An isoleucine on one helix of a bacterial HNH endonuclease stands out at this binding site: the starting nanobody meets it with its framework and two of its three binding loops (CDRs). All structures and binding changes here come from computer prediction, not laboratory measurement.

Target: MPFEMETVSENGVRREKDKARSLRRTHWWNNKIQRGVCHYCRRHVGREQLTMDHVVPLSRGGKSKKGNIVPACKECNSKKKYLLPIEWDEYLESLAKSEPDS

Starting nanobody: QVQLQESGGGLVQAGGSLRLSCAASGSISSLDAVGWYRQAPGKQRELVAVITEDSTYYADSVKGRFTISRDNAKNTVYLQMDSLRPEDTAVYYCNALDTSGGIVIYWGQGTQVTVSS

The two are predicted to dock like this:
């Protein structure tokens, strides 16, 4: 039995998924996807190609709150999987190249 | 703005233990994740451990030897390092993820850990 890692409860994840479904119906989410821009790659992919991505994944303890939710295209969602931004080397490298004072 | 300050580094013999601290200037309960990276001279930075409110993650190279934990009352995250080896020698950095107003990542200044054979 592994003892070094604690896991997120399945009931907690289901409750957060239900909250996310509710957020998809809101004016807030519809406005957020209106530009059709992926948060991570910044490309215009169209609102129909955007998914609701939890920046901190639900499997990692993330919550369905507005600060934790961004529009992401299928490609970025696939590359990110369950990684946190501080674990995603591609994302960290993109931030470092923007300015020297990073 | 959150400032992170590492401490607890130093010189230790192989097989020994150290506990690193990452103190935050604000409440760590509002941070989504806190992690530790390390970088040895001439090597790429590598992820060591991450803690969120509900989970922990460890790199395979440290699993079973290192334990990450947090104390919300002291606004501090700890990295307990046991069974230290010379290859653990590096500068250790903490970082933190904050998604309360958008995605922000904070980095500490680093603390040196040197493990002698």
């Amino acid at each position: 039995m592994p003892f070094e890692m604690e896991t997120v409860s399945e009931n907690g994840v289901r409750r957060e998924k239900d909250k996310a479904r509710s957020l998809r119906r809101t004016h807030w989410w519809n406005n957020k996807i209106q530009r059709g821009v992926c948060h991570y790659c910044r490309r215009h992919v169209g609102r129909e190609q955007l998914t609701m991505d939890h920046v901190v994944p639900l499997s990692r303890g993330g919550k369905s709150k507005k600060g934790n939710i961004v529009p992401a295209c299928k490609e970025c969602n696939s590359k990110k999987k369950y990684l946190l931004p501080i674990e995603w080397d591609e994302y960290l490298e993109s931030l470092a190249k923007s300015e020297p004072d990073s | 703005q959150v400032q992170l300050q590492e401490s607890g580094g130093g010189l230790v013999q192989a097989g020994g233990s150290l506990r690193l601290s990452c103190a935050a200037s604000g409440s760590i309960s509002s941070l989504d994740a806190v992690g530790w990276y390390r970088q040895a001279p001439g090597k790429q930075r590598e992820l060591v451990a991450v803690i969120t409110e509900d989970s922990t993650y460890y790199a395979d190279s440290v699993k079973g030897r290192f334990t990450i934990s947090r104390d919300n009352a002291k606004n501090t995250v700890y990295l307990q390092m046991d069974s230290l080896r010379p290859e653990d020698t590096a500068v250790y950095y903490c970082n933190a993820l904050d998604t309360s107003g958008g995605i922000v990542i904070y980095w500490g200044q680093g603390t040196q850990v040197t493990v002698s054979s």

Numbering is sequential along each chain, not by an antibody scheme. The isoleucine is target I86. Binder V50, N95 and I105 rest against it, and binder Y37 hydrogen-bonds to its backbone. Nearby, CDR3 covers target H39, V55 and P85, while CDR2 meets the target loop carrying R60. Each mutant is made from, and compared with, the running best, initially this starting design.

Q: Are binder substitutions D32W and I105F together predicted to strengthen or weaken the complex?

A: They weaken it greatly in the prediction. D32, in CDR1, lies against target V56 and forms a salt bridge with target K65, while I105, in CDR3, covers target P85 and I86. The mutant has no reliable docking position. Either ring may be too bulky, and tryptophan also removes a charge.

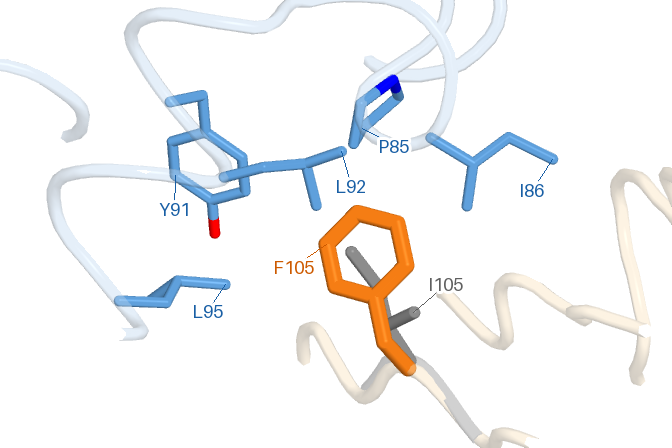
Binder I105F, placed on the earlier pose near target P85 and I86, with the old side chain gray, the new one orange and target residues blue. The close-ups each come from a single predicted structure, whose polar contacts are dashed; a bond that most other predictions lack is treated as absent in the text.

Q: Would the A33K, S100R mutant be expected to bind more weakly than the running best, or more strongly?

A: Much more weakly, most likely. A33, in CDR1, grazes target L84 and I86, and S100, in CDR3, has no lasting contact. With both replaced, no convincing complex emerges. Lysine may bring a long, charged chain too near those hydrophobic residues, though arginine could also be responsible.

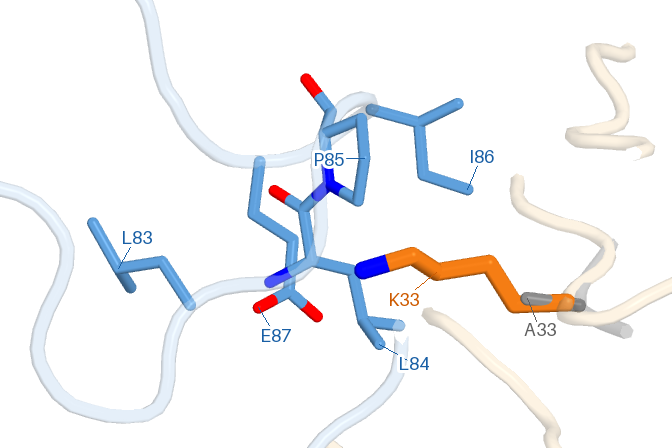
Binder A33K, placed on the earlier pose near target L84 and I86.

Q: True or false: D32Y alone is predicted to favor binding.

A: False; it is predicted to disfavor binding heavily. Aspartate's contacts with target V56 and K65 give way to an uncertain placement of the whole nanobody. As with tryptophan, lost charge or added bulk could be the cause.

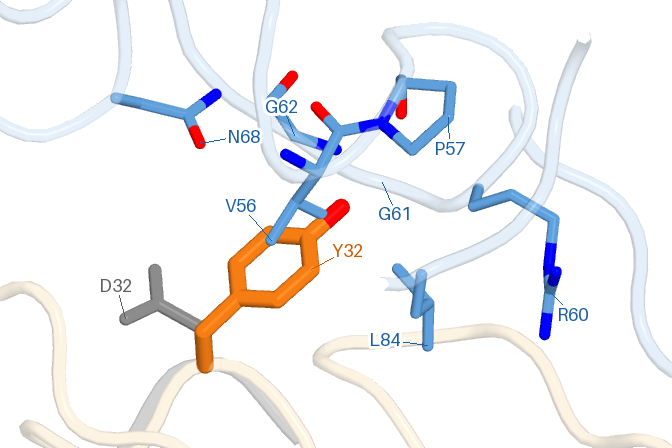
Binder D32Y, placed on the earlier pose near target V56 and R60.

Q: Categorise the predicted effect of D54N: affinity-enhancing, affinity-reducing or affinity-neutral.

A: Affinity-enhancing in the model, and the mutant becomes the running best. In CDR2, aspartate touches target G61 and pairs with target K63. Asparagine, similar in size but neutral, gives up that salt bridge and only brushes target V8, R60 and G61. Meanwhile, binder Y37 gains a hydrogen bond to target D89 and contact with target L92. A small resettling of the interface may outweigh the lost charge pair.

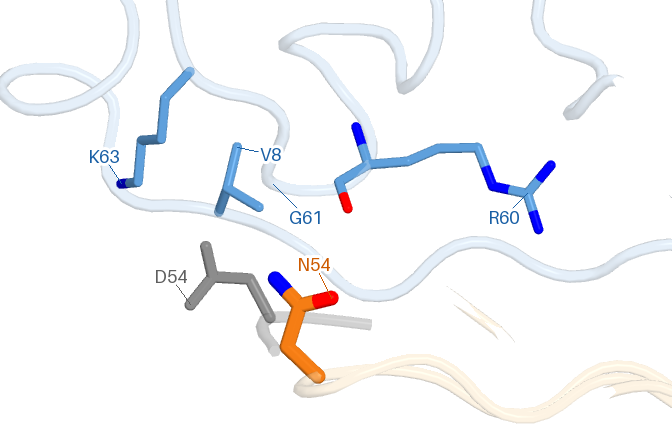
Binder D54N with target V8, R60, G61 and K63.

Q: Does L97K strengthen or weaken the modelled complex?

A: It weakens it sharply. This CDR3 leucine sits on target L84, P85 and I86. Lysine instead forms a salt bridge with target D89, and the nanobody docks differently. The new charge pair apparently cannot replace a greasy side chain on a greasy patch.

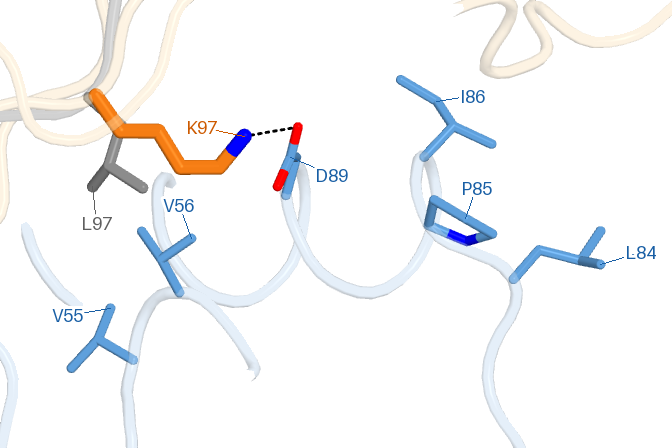
Binder L97K with target L84, P85, I86 and D89.

Q: Would V50L be expected to bind more weakly or more strongly?

A: Far more weakly, by prediction. V50, in CDR2, presses against target E87, whereas the leucine mutant finds no dependable pose. Leucine is also hydrophobic but is longer and branches farther out, which suggests a tight constraint on shape.

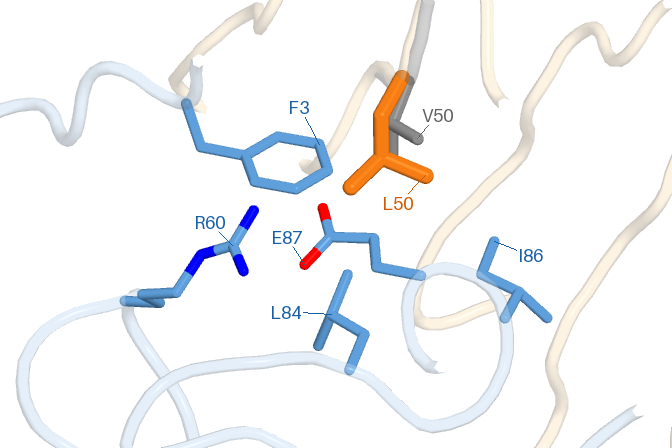
Binder V50L, placed on the earlier pose near target I86 and E87.

Q: True or false: V50I with N95Y would favor binding in the model.

A: False; predicted binding suffers badly. V50 contacts target E87, and N95, at the base of CDR3, contacts target I86. Enlarging both leaves the docking unresolved. Crowding beside the target helix is plausible, but cannot be assigned to either substitution.

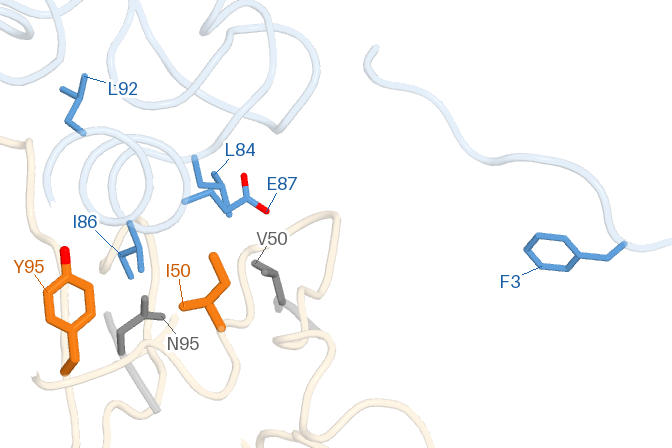
Binder V50I and N95Y with target I86 and E87.

Q: Categorise V34M with T99V: is predicted affinity enhanced, reduced or unchanged?

A: Enhanced in the prediction, and both substitutions join D54N in the running best. CDR1 position 34 only skims target I86, before and after. In CDR3, T99 contacts target V55, while V99 also reaches target V56 and N68. Replacing a hydroxyl with a methyl plausibly suits these valines, although neither substitution is tested alone.

Elsewhere, binder N54 and T56 gain backbone-to-backbone hydrogen bonds with target E6 and E4, respectively, and binder S55 meets target M5. Binder D32 loses its packing on target V56, as does binder Y37 on target I86.

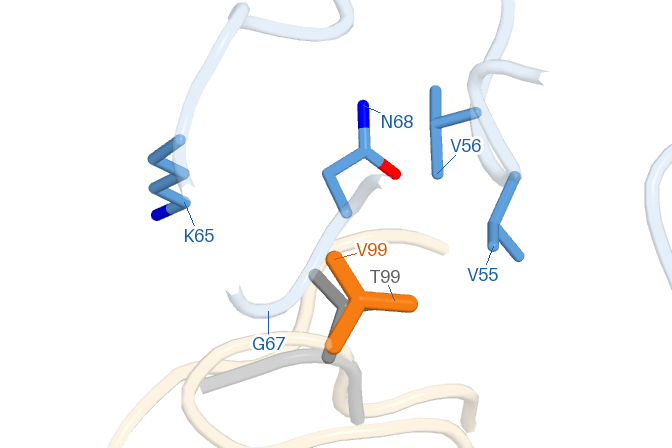
Binder T99V with target V55, V56 and N68.

Q: Do S55T and I105T together strengthen or weaken the predicted complex?

A: They weaken it substantially. S55, in CDR2, lies against target M5 and R60 and hydrogen-bonds to the arginine; threonine merely grazes target R60 and G61. The smaller, more polar T105 likewise loosens contact with target I86. The pose shifts: binder Y37 regains packing on target I86 but loses target D89 and L92, and binder N54 loses its bond to target E6.

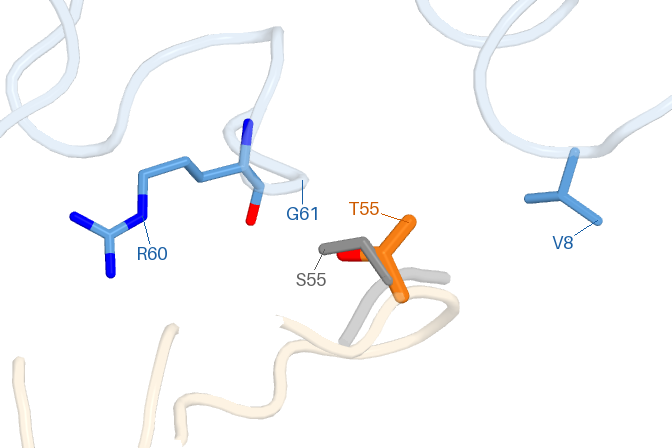
Binder S55T with target V8, R60 and G61, the old binder overlaid on the new pose.

Q: Would the D32Q, S55F mutant be predicted to bind more weakly or more strongly?

A: Much more weakly, most likely. D32 now has only slight contact with target V56 and K65, while S55 engages target M5 and R60. The mutant cannot be placed with confidence. Phenylalanine adds bulk and removes a hydroxyl, but losing aspartate may matter too.

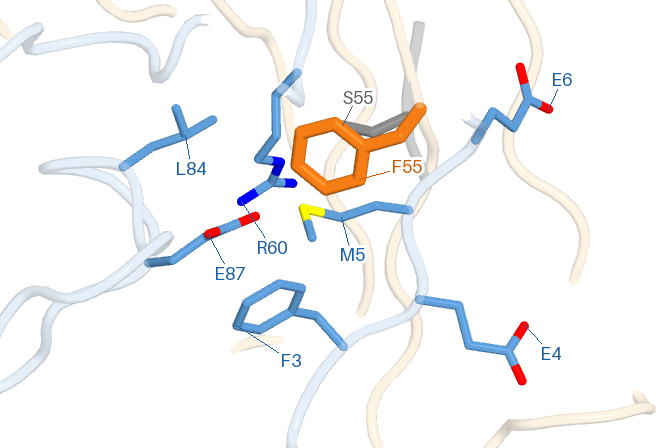
Binder S55F, placed on the earlier pose near target M5 and R60.

Q: True or false: N95D with I105E is expected to favor binding.

A: False; the pair is expected to disfavor it severely. Both original residues lean on target I86, and no credible pose survives their replacement. Burying two negative charges against a hydrophobic side chain is probably costly.

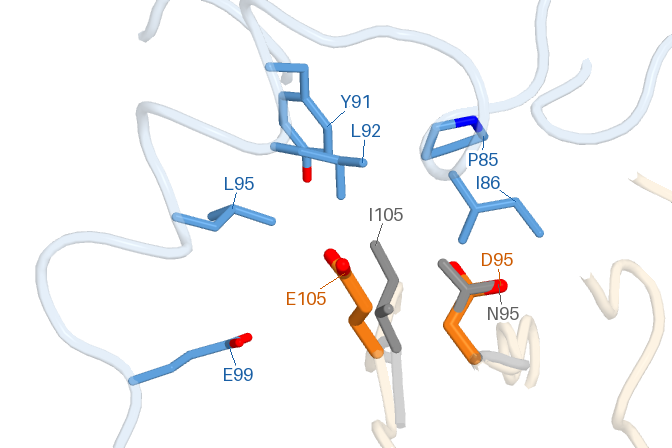
Binder N95D and I105E, placed on the earlier pose near target I86 and L92.

Q: Categorise Y57F as enhancing, reducing or neutral for predicted affinity.

A: Roughly neutral in the model, so the running best stays. This CDR2 tyrosine rests on target P2 and F3, while phenylalanine, lacking the hydroxyl, lightly touches target R60 and E87. The backbone bonds to target E4 and E6 disappear, along with binder S55's contact with target M5. These contacts with the target's N-terminus seem dispensable.

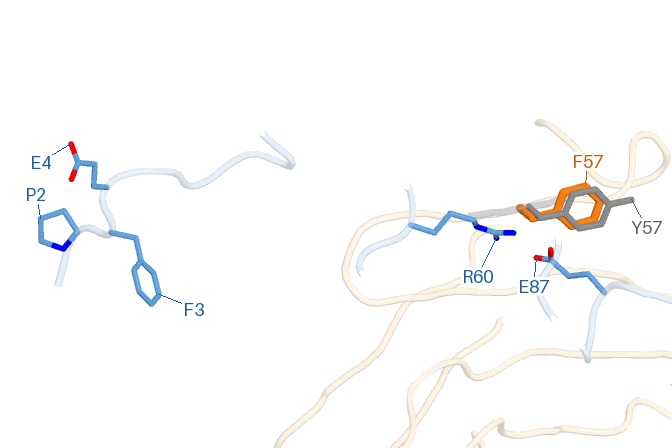
Binder Y57F with target P2, F3, R60 and E87.

Q: Are N54D and I105L together predicted to strengthen or weaken the complex?

A: They are predicted to weaken it markedly. N54 bonds to the backbone of target E6 and contacts target V8 and G61, while I105 sits on target I86. The mutant's docking is uncertain. Restoring aspartate reverses an earlier gain and may repel target E6, but leucine's different branching could also contribute.

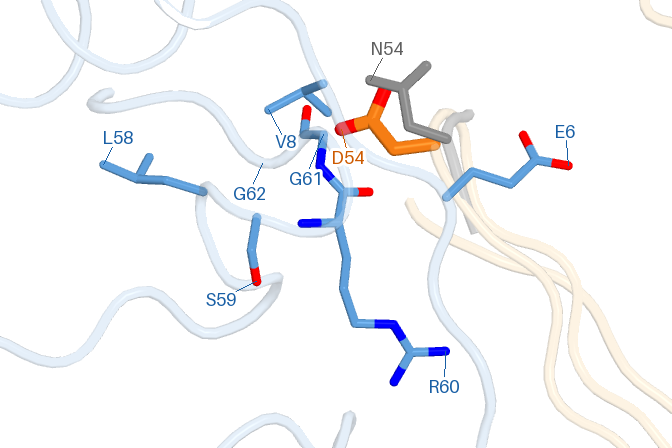
Binder N54D, placed on the earlier pose near target E6, V8 and G61.

Q: Would T56K with I105S be expected to give weaker or stronger binding?

A: Far weaker, according to the prediction. T56, in CDR2, pairs its backbone with target E4, and I105 covers target I86; afterwards, no trustworthy arrangement appears. Serine offers little hydrophobic surface, a possible cause, though lysine's share is unknown.

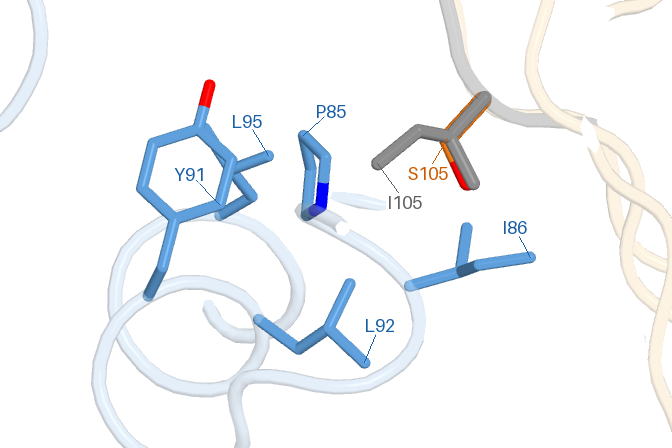
Binder I105S, placed on the earlier pose near target P85 and I86.

Q: True or false: S55G with V99G would favor binding in the model.

A: False; modelled binding falls steeply, with no settled pose. Glycine removes the side chains that meet target M5 and R60 in CDR2, and target V55, V56 and N68 in CDR3. It may also make both loops too flexible.

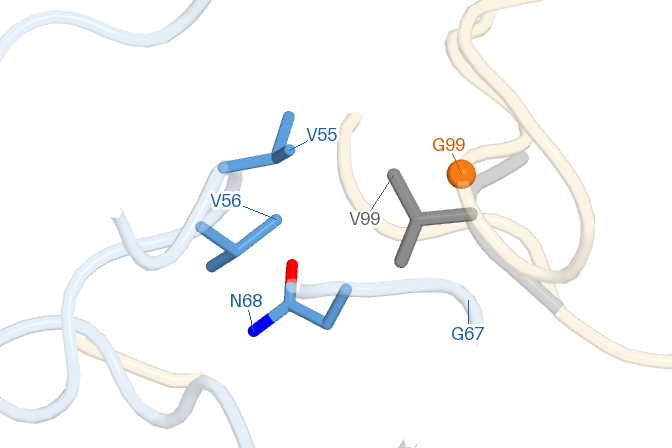
Binder V99G, placed on the earlier pose near target V55, V56 and N68.

Q: Categorise S100R with G101Y: is predicted affinity enhanced, reduced or unchanged?

A: Greatly reduced in the prediction. Both small CDR3 residues just brush target G67, and their large replacements yield no reliable complex. Such slight contacts explain little, but the loop may need compact residues to turn.

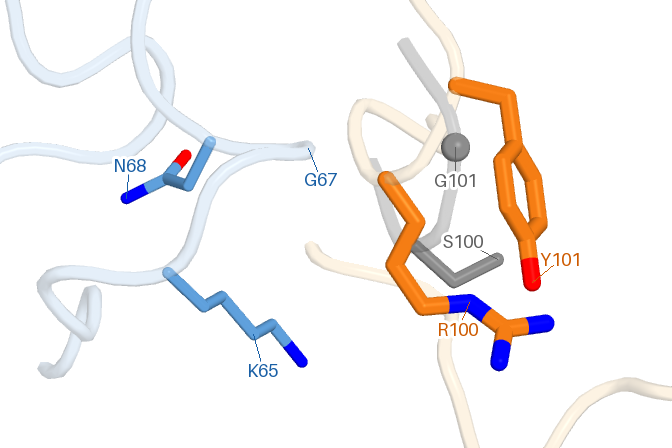
Binder S100R and G101Y, placed on the earlier pose near target K65, G67 and N68.

Q: Do Y58H and I103P together strengthen or weaken the modelled complex?

A: They strengthen it in the model, and both enter the running best. In CDR2, Y58 grazes target P2, whereas histidine makes no persistent contact. In CDR3, I103 contacts target Y40, V55 and P85, while proline contacts target V55 and V70. Binder L97 trades target I86 for target V55, and binder V99 loses target V56. Proline may stiffen the loop in a useful shape, but its effect is not isolated.

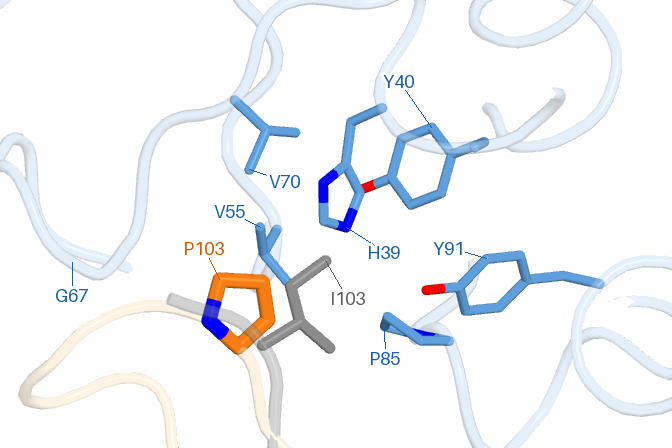
Binder I103P with target Y40, V55, V70 and P85.

Q: Would the S55T, Y57P mutant be predicted to bind more weakly or more strongly?

A: Probably neither; it is about equal and is not kept. S55 contacts target F3 and M5 and hydrogen-bonds to target R60, while threonine only skims target E4 and E6. Proline gives up tyrosine's contact with target P2 and F3, and the backbone bonds to target E4 and E6 vanish. Threonine is therefore tolerated here, hinting that I105T drove the earlier loss, although the backgrounds differ.

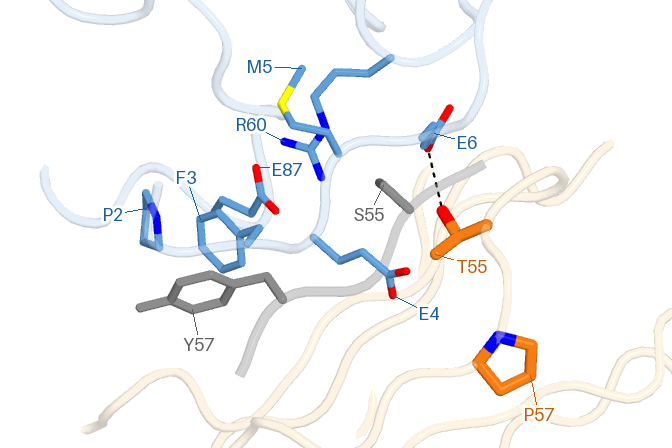
Binder S55T and Y57P with target P2, F3, M5 and R60.

Q: True or false: S55Y with T56K is predicted to favor binding.

A: False; it is predicted to disfavor binding strongly. Tyrosine still touches target F3, M5 and R60 but lacks serine's hydrogen bond to the arginine. Lysine loses threonine's backbone bond to target E4 and scarcely meets target E4 or E6. The previous mutant loses those bonds without penalty, so the contacts do not explain this drop.

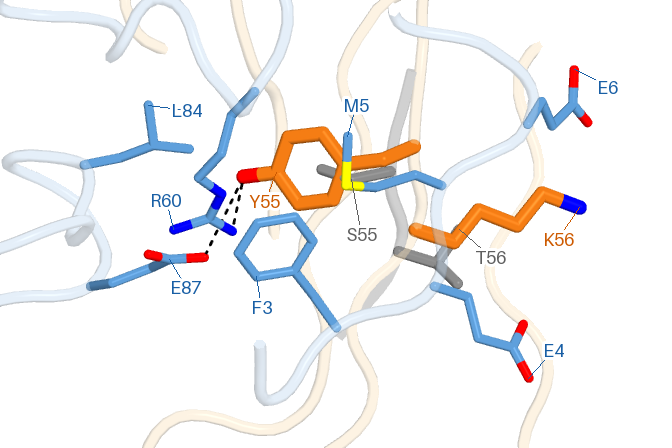
Binder S55Y and T56K with target F3, E4, M5 and R60.

The best design overall carries V34M, D54N, Y58H, T99V and I103P. It has a confidently modelled interface and is predicted to bind far better than the start.

Final nanobody: QVQLQESGGGLVQAGGSLRLSCAASGSISSLDAMGWYRQAPGKQRELVAVITENSTYHADSVKGRFTISRDNAKNTVYLQMDSLRPEDTAVYYCNALDVSGGPVIYWGQGTQVTVSS

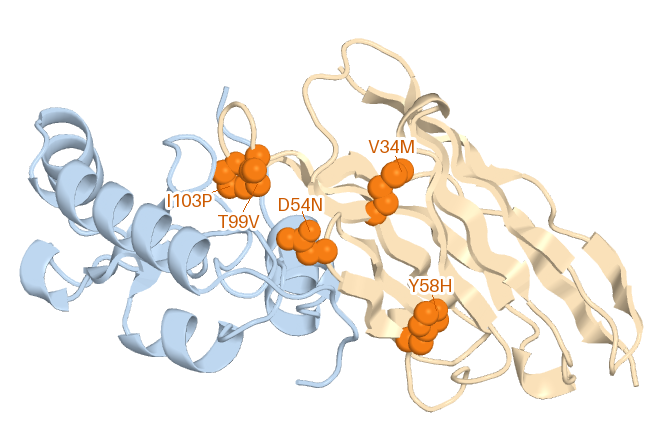
The final complex, with the target pale blue, the binder pale orange and side chains that differ from the start as orange spheres.

The predictions favor a binder that covers the target's hydrophobic surface around V55, P85 and I86 with moderately sized, nonpolar side chains: binder L97, V99, P103 and I105. Every mutant replacing I105 fares badly, though each carries a second substitution. Along the target helix, they favor binder Y37 hydrogen-bonding to target I86 and D89, binder W107 against target L92, and compact V50 and N95 beside target I86.

Near target R60 and G61, the predictions prefer neutral asparagine at binder position 54 and a small hydroxyl-bearing residue at 55. Binder position 57 and the contacts with the target's N-terminus appear more forgiving. The models argue against charge on the hydrophobic patch, aromatic replacements for binder D32, a longer side chain at binder position 50 and, less certainly, bulky residues at binder positions 100 and 101.